The target was a pyridoxamine 5'-phosphate oxidase family protein from a Dehalococcoidia bacterium.

Target sequence: MESNSQRDRPHMPEGYGVGDPQYGFEPVEWTWVVEQMSEARSYWIATNRADGPPHVVPVWGLWLNDQFHFFSDPDSLKDRNIRRDPRTVVHLESGDHVVILEGQMLFHRATAEIVSAYESKYGISFGGELEEVYTLEMSKVIAWTESDFPKTATRWQF

Starting binder sequence: MSREKRRKARKLVKEILEDVEKSKDGEVNEKLMRKLRKVMGGRKAFRILERTYRAYREKGGEELKKKLINFLRFMLMNSLWD

Structure prediction before any mutation:
Amino acid sequence: MESNSQRDRPHMPEGYGVGDPQYGFEPVEWTWVVEQMSEARSYWIATNRADGPPHVVPVWGLWLNDQFHFFSDPDSLKDRNIRRDPRTVVHLESGDHVVILEGQMLFHRATAEIVSAYESKYGISFGGELEEVYTLEMSKVIAWTESDFPKTATRWQF
Amino acid sequence: MSREKRRKARKLVKEILEDVEKSKDGEVNEKLMRKLRKVMGGRKAFRILERTYRAYREKGGEELKKKLINFLRFMLMNSLWD
Repeated sequence: MESNSQRDRPHMPEGYGVGDPQYGFEPVEWTWVVEQMSEARSYWIATNRADGPPHVVPVWGLWLNDQFHFFSDPDSLKDRNIRRDPRTVVHLESGDHVVILEGQMLFHRATAEIVSAYESKYGISFGGELEEVYTLEMSKVIAWTESDFPKTATRWQF
Repeated sequence: MSREKRRKARKLVKEILEDVEKSKDGEVNEKLMRKLRKVMGGRKAFRILERTYRAYREKGGEELKKKLINFLRFMLMNSLWD
């Protein structure tokens, strides 16, 4: 995943200071993104409703092998939204340690590795009943620390 | 499942979670699970919950209690949230 990405600056309004020489550029490292995504226990997911308004809810999810995975009930609104339009955003809870993932959800058969890691992370057992998972095929990741935003604002494109 | 049934299921799961959190050694209010079965019976999530719930009721223990609590929370976060 990391080897197939290009790191640069996110495009932001001039007044934010991103790209301004006076602040410099100290990008967030991908290893920091991995750490933040791995340590989080809840994530926000934004999906597209049929009638236009966004739908944003928290989920439990798994960061594994540089990808985000989660399990969803096919009857939930978020699942219906994703099945209609797989474009989604996943982000951390924090406004201070920011990671934003943009991409499309892929619905596929869960590997034993994904199921086991998810069960271990949350201390649950699916009893072999969980067959499918969503994995985010990321197109863009944006990250920064709020305390040092002008310097740390970083983008990966895949 | 209809929006009304999903709301009822979410409420019952919250009640079961509270009952389990306060319980000792599998001493749980089984009436709540029977009510949930009427709403969610036949669904995969309910089958998994019922298995874990039964194990805790029969054997007790903090490990099974924690797994049951965690699965109930998973249901609220990933399955019944709307």

All structures were modelled, and every effect on binding was predicted from those models rather than measured.

## Step 1: R43M

The binder swap R43M ranked worse than the starting design, which remained the reference. Loop residue R43 had formed a salt bridge with target D75, whereas methionine only rested against it. Binder N78 also lost its hydrogen bond to the backbone of target F71.

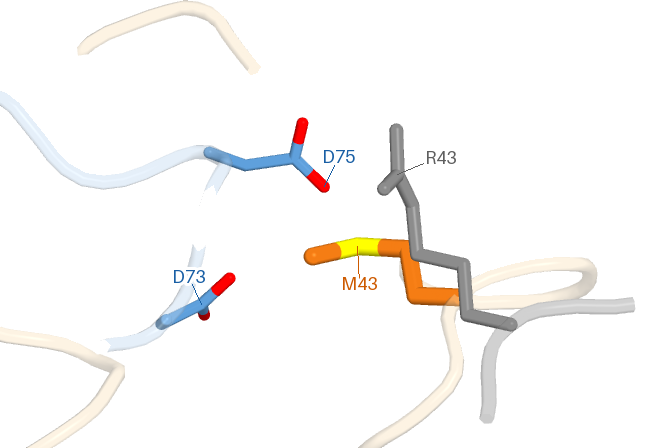
R43M near target D73 and D75, with the old side chain in gray, the new one in orange and target residues in blue. In every panel, a dashed line is a polar contact in that particular model; only those that persist from model to model count as bonds in the text.

## Step 2: R51V/M77Q

Predicted affinity fell sharply with R51V/M77Q, and the pair was dropped. In helix 3, R51 had paired with target E129, while M77 in helix 4 had covered target P58, V59 and W60. The variant could not be placed reliably, so lost charge and added polarity were both possible causes.

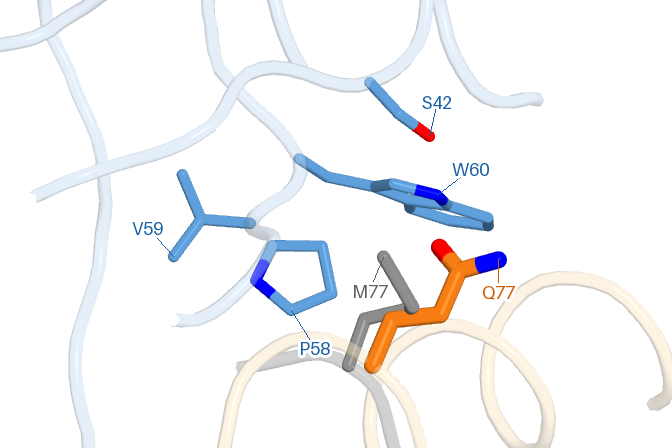
M77Q, laid onto the reference pose, with target S42, P58, V59 and W60.

## Step 3: M33I

M33I left computed binding essentially unchanged and was not kept. Neither side chain at this helix 2 position made lasting contact with the target.

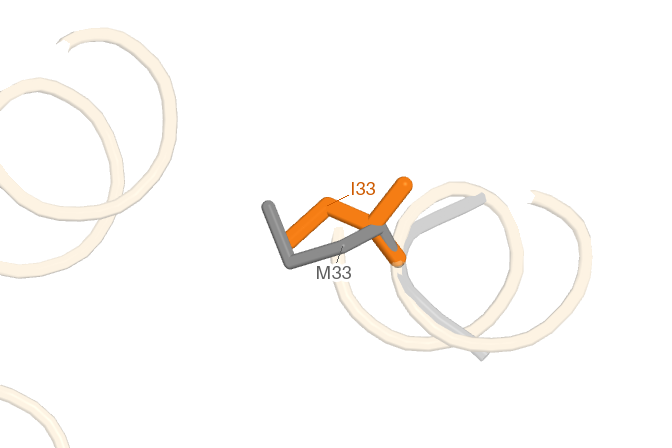
M33I, with no target residue close enough to draw.

## Step 4: N78K/W81Y

N78K/W81Y ranked far worse and was discarded. In helix 4, N78 had hydrogen-bonded to the backbone of target W60 and F71, and loop residue W81 had lain against target V57 and P58. A long lysine and a smaller ring might each have fitted poorly, but the pose was too uncertain to tell.

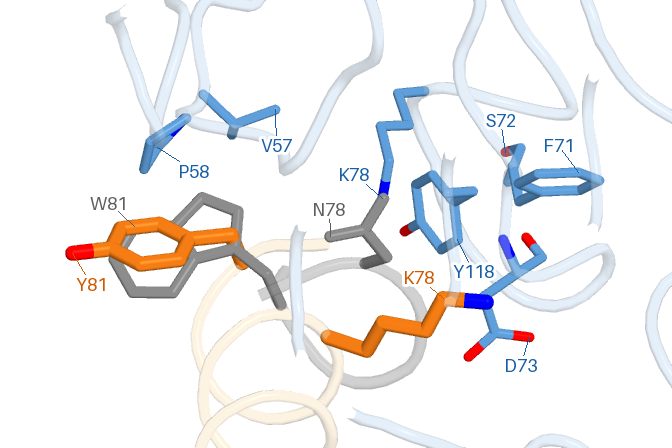
N78K/W81Y with target V57, P58, F71, S72, D73, K78 and Y118.

## Step 5: K66T/M77H

With K66T/M77H, predicted binding was weaker, and the reference stood. Position 66 in helix 4 only grazed target G123 before and after. H77 still met target W60 but lost P58 and V59, suggesting that a polar ring covered this patch less well than flexible methionine, although that swap was not isolated.

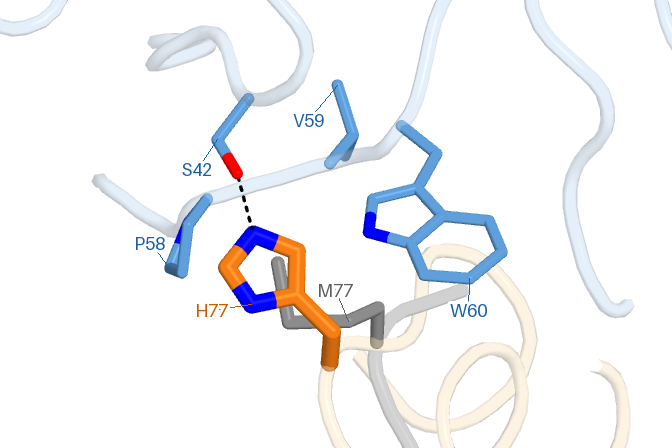
M77H with target S42, P58, V59 and W60.

## Step 6: R51M

Computed binding went down with R51M, which was set aside. The salt bridge to target E129 gave way to a glancing contact, and binder N78 lost its bond to the backbone of target F71. Methionine is long but uncharged, so the positive charge probably mattered here.

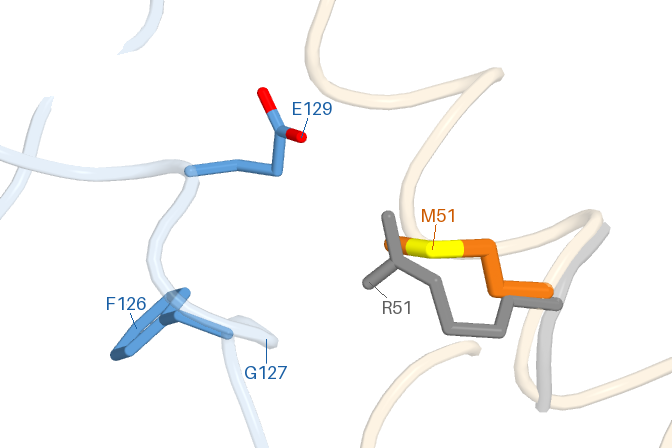
R51M with target F126, G127 and E129.

## Step 7: K67I

K67I ranked level with the reference and was not adopted. This helix 4 residue skimmed target G123 and I124, and isoleucine also brushed S125. Binder F74 lost contact with target F71, at no evident cost.

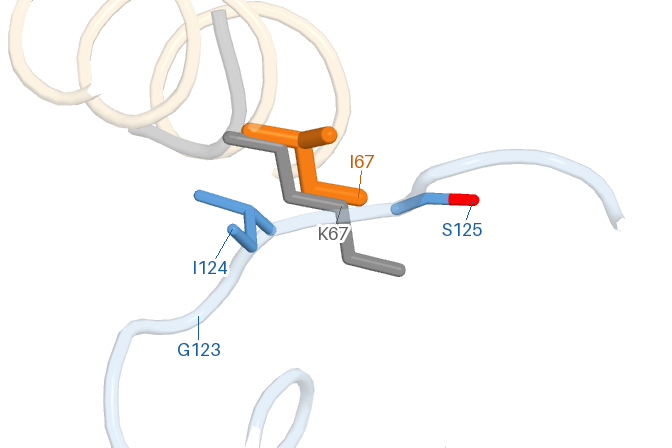
K67I with target G123, I124 and S125.

## Step 8: F74V/N78D

F74V/N78D caused a large fall in predicted affinity and was rejected. F74 in helix 4 had nestled among target W60, F71, Y118, I124 and F126, a largely aromatic pocket that valine would probably underfill. Aspartate also lacks the amide hydrogen-bond donor of N78. No dependable pose emerged, and the two effects could not be separated.

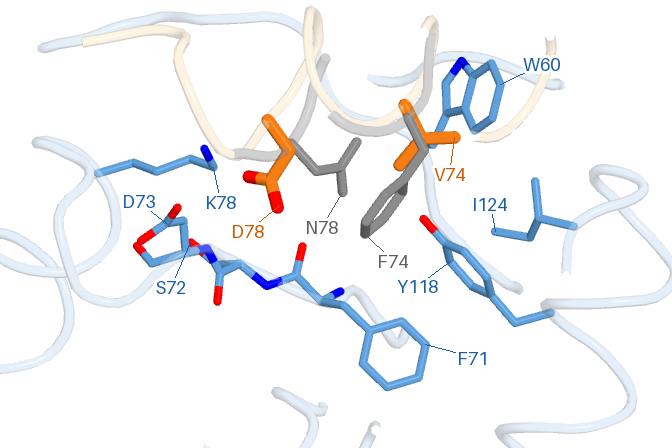
F74V/N78D, laid onto the reference pose, with target W60, F71, S72, D73, K78, Y118 and I124.

## Step 9: N78Y

Predicted binding was much weaker with N78Y, so asparagine stayed. This single swap was enough to leave the model without a reliable pose. A bulky ring presumably could not replace the compact amide that had bonded to the backbone of target W60 and F71.

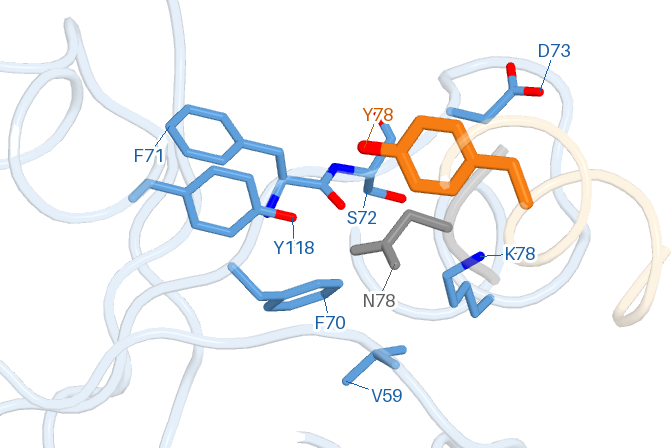
N78Y with target V59, F70, F71, S72, D73, K78 and Y118.

## Step 10: R43L

R43L ranked far below the reference and was dropped. Leucine gave up the salt bridge and scarcely reached target D75, while binder F74 and N78 both lost contacts with target F71. In this background, removing the charge appeared costly, more so with branched leucine than with the longer methionine.

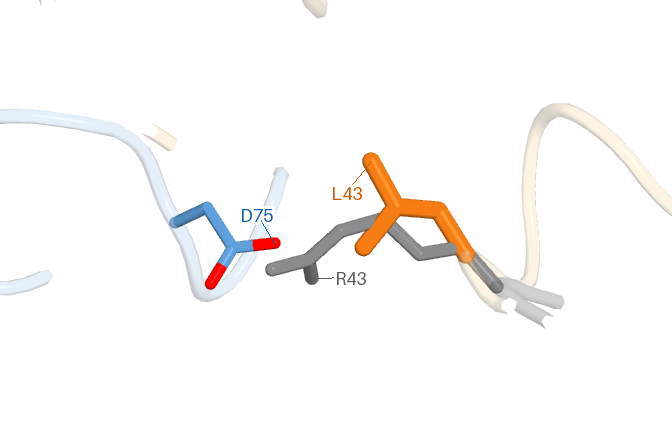
R43L with target D75.

## Step 11: N70G/N78R

Computed binding went down steeply with N70G/N78R, and neither swap was kept. N70 in helix 4 had hydrogen-bonded to the backbone of target Y122 and G123. Glycine has no side chain to do this and tends to destabilize helices, while arginine may have been too large for position 78. The pose was too uncertain to check either explanation.

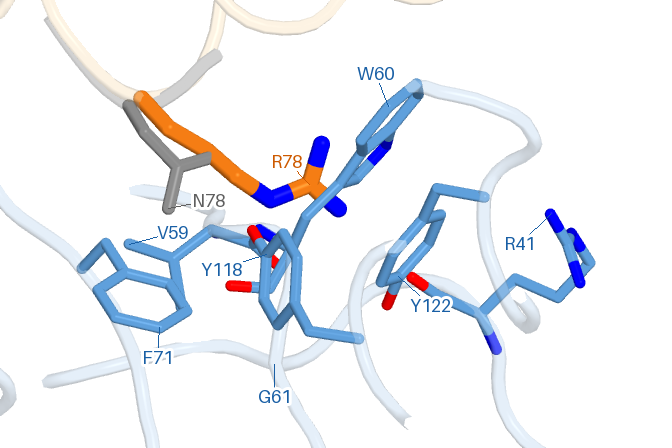
N78R, laid onto the reference pose, with target R41, V59, W60, G61, F71, Y118 and Y122.

## Step 12: A45S

Predicted affinity rose with A45S, and this variant became the reference. Alanine in helix 3 had made no persistent target contact, but serine sat against target D73 and hydrogen-bonded to it. Binder R51 also settled against target E129, and binder N78 gained contact with target V59 and a backbone hydrogen bond to target S72. The small hydroxyl probably helped seat the wider interface.

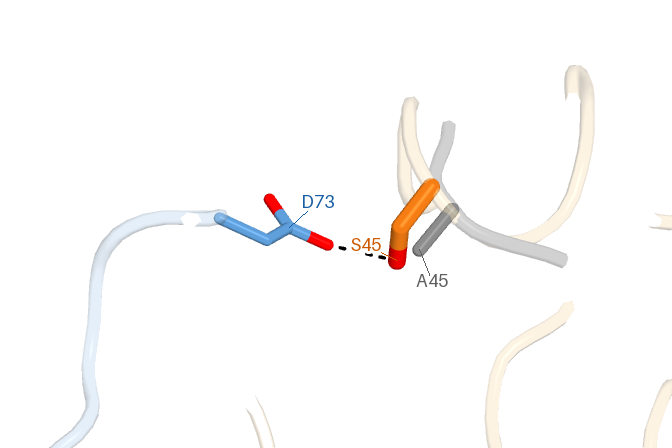
A45S with target D73.

## Step 13: T52I/M77Y

T52I/M77Y ranked far worse than the new reference and was discarded. Position 52 in helix 3 stayed on the fringe of target S125. Y77 kept the contacts with target P58, V59 and W60 and added a hydrogen bond to S42. However, binder M1 and S45 lost their bonds to target D75 and D73, respectively, and binder F71 left target I124. The larger ring may have shifted the binder, though it was not tested alone.

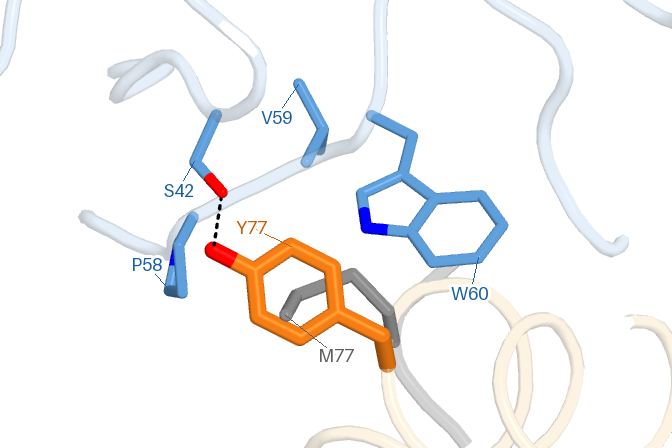
M77Y with target S42, P58, V59 and W60.

## Step 14: R6Q/K67H

Under R6Q/K67H, predicted binding was far weaker, and the pair was not retained. R6 in helix 1 had hydrogen-bonded to the backbone of target D75, despite lying near the positively charged target R80. Glutamine only grazed target D75 and S76, while position 67 stayed peripheral. Binder M1 also lost its bond to target D75, and binder N78 lost target V59 and Y118. These losses apparently outweighed any relief of repulsion.

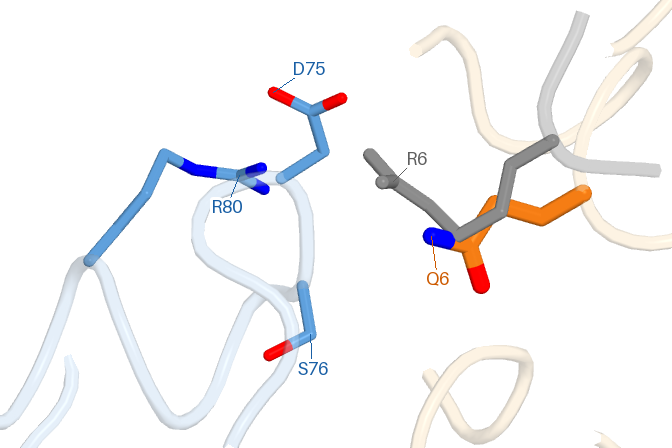
R6Q with target D75, S76 and R80.

## Step 15: F74H/M77S

F74H/M77S lowered predicted affinity, leaving the reference in place. H74 hydrogen-bonded to target Y118 but lost target F71, F126 and L130, and S77 retained only target W60. The new polar bond seemed a poor exchange for nonpolar coverage at the two positions.

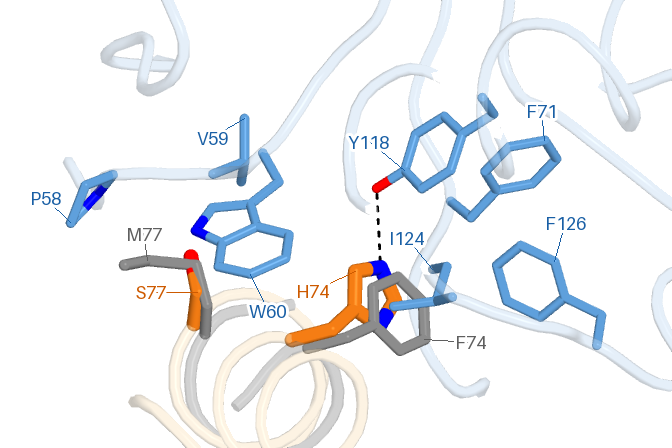
F74H/M77S with target P58, V59, W60, F71, Y118, I124 and F126.

## Step 16: R73Y

Computed binding went down with R73Y, which was not carried forward. Both arginine and tyrosine at this helix 4 position leaned on target W60, so the contacts did not explain the decline.

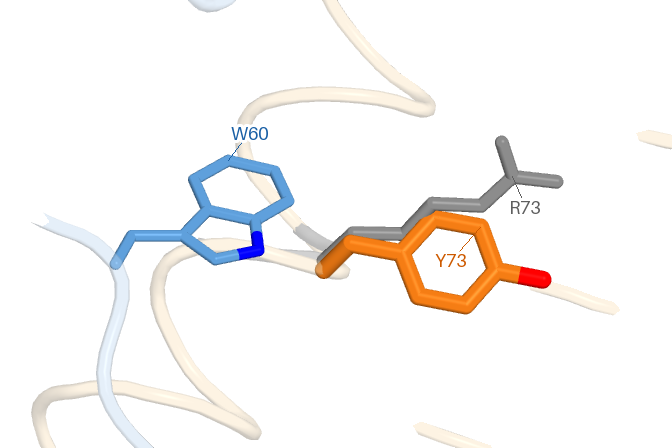
R73Y with target W60.

## Step 17: R43M/S79V

R43M/S79V ranked better and became the reference, with A45S retained. R43 had by now been paired with target D73, and methionine replaced that salt bridge with close contact. In helix 4, V79 stayed against target D73 but lost serine's hydrogen bond to its backbone, while binder R6 gained contact with target S76. Because R43M alone had ranked worse in the starting design, the gain may have come from V79, from the S45 background or from their combination.

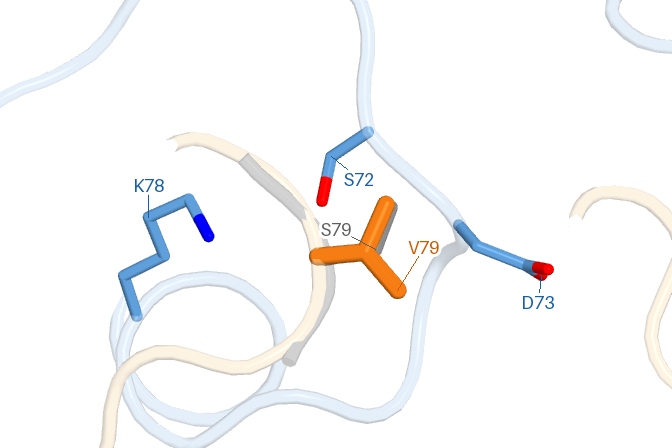
S79V with target S72, D73 and K78.

## Step 18: T52N/D82E

Predicted binding held steady with T52N/D82E, and the pair was not adopted. N52 gained a hydrogen bond to the backbone of target S125, and binder R51 gained one to that of target G127. At the binder's C-terminus, E82 lost the backbone bond that D82 had made to target H55. These changes may have cancelled out.

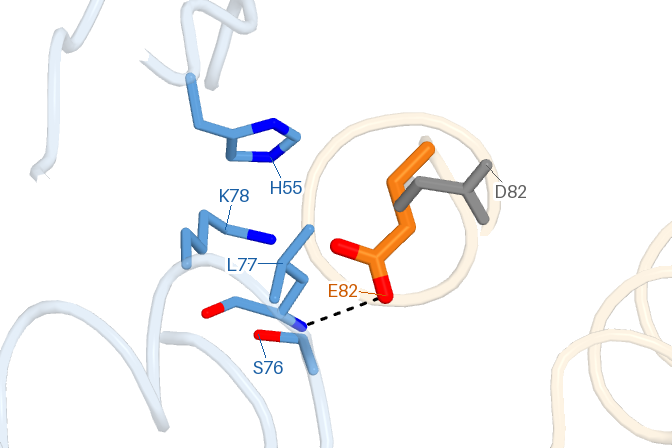
D82E with target H55, S76, L77 and K78.

## Final design and target preferences

The best design carried R43M/A45S/S79V. It ranked far better than the start, and its interface was modelled with confidence.

Final binder sequence: MSREKRRKARKLVKEILEDVEKSKDGEVNEKLMRKLRKVMGGMKSFRILERTYRAYREKGGEELKKKLINFLRFMLMNVLWD

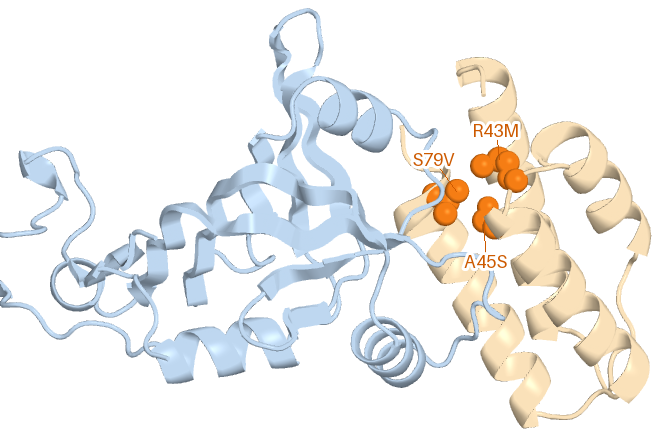
The final complex, with the target in pale blue, the binder in pale orange and side chains that differ from the start as orange spheres.

The predictions favored a core on binder helix 4, with a large nonpolar ring at 74 in the pocket around target W60 and F126, flexible methionine at 77 over target P58, V59 and W60, and a compact asparagine at 78 bonded to the target backbone. Binder I48, F71 and W81 extended the nonpolar surface, though none was varied alone.

Around this core, the models favored positive charge at binder 51, which faced target E129 alongside binder R47, and a small hydroxyl at 45 for target D73. Methionine at 43 was favored only in the company of S45 and V79. Binder R6 and N70 supplied hydrogen bonds to the target backbone, and arginine was preferred over tyrosine at 73.

The predictions argued against replacing N78, shrinking or adding polarity to positions 74 and 77 (tested only in paired swaps), neutralizing R51, and adding a hydrogen bond at the expense of existing contacts.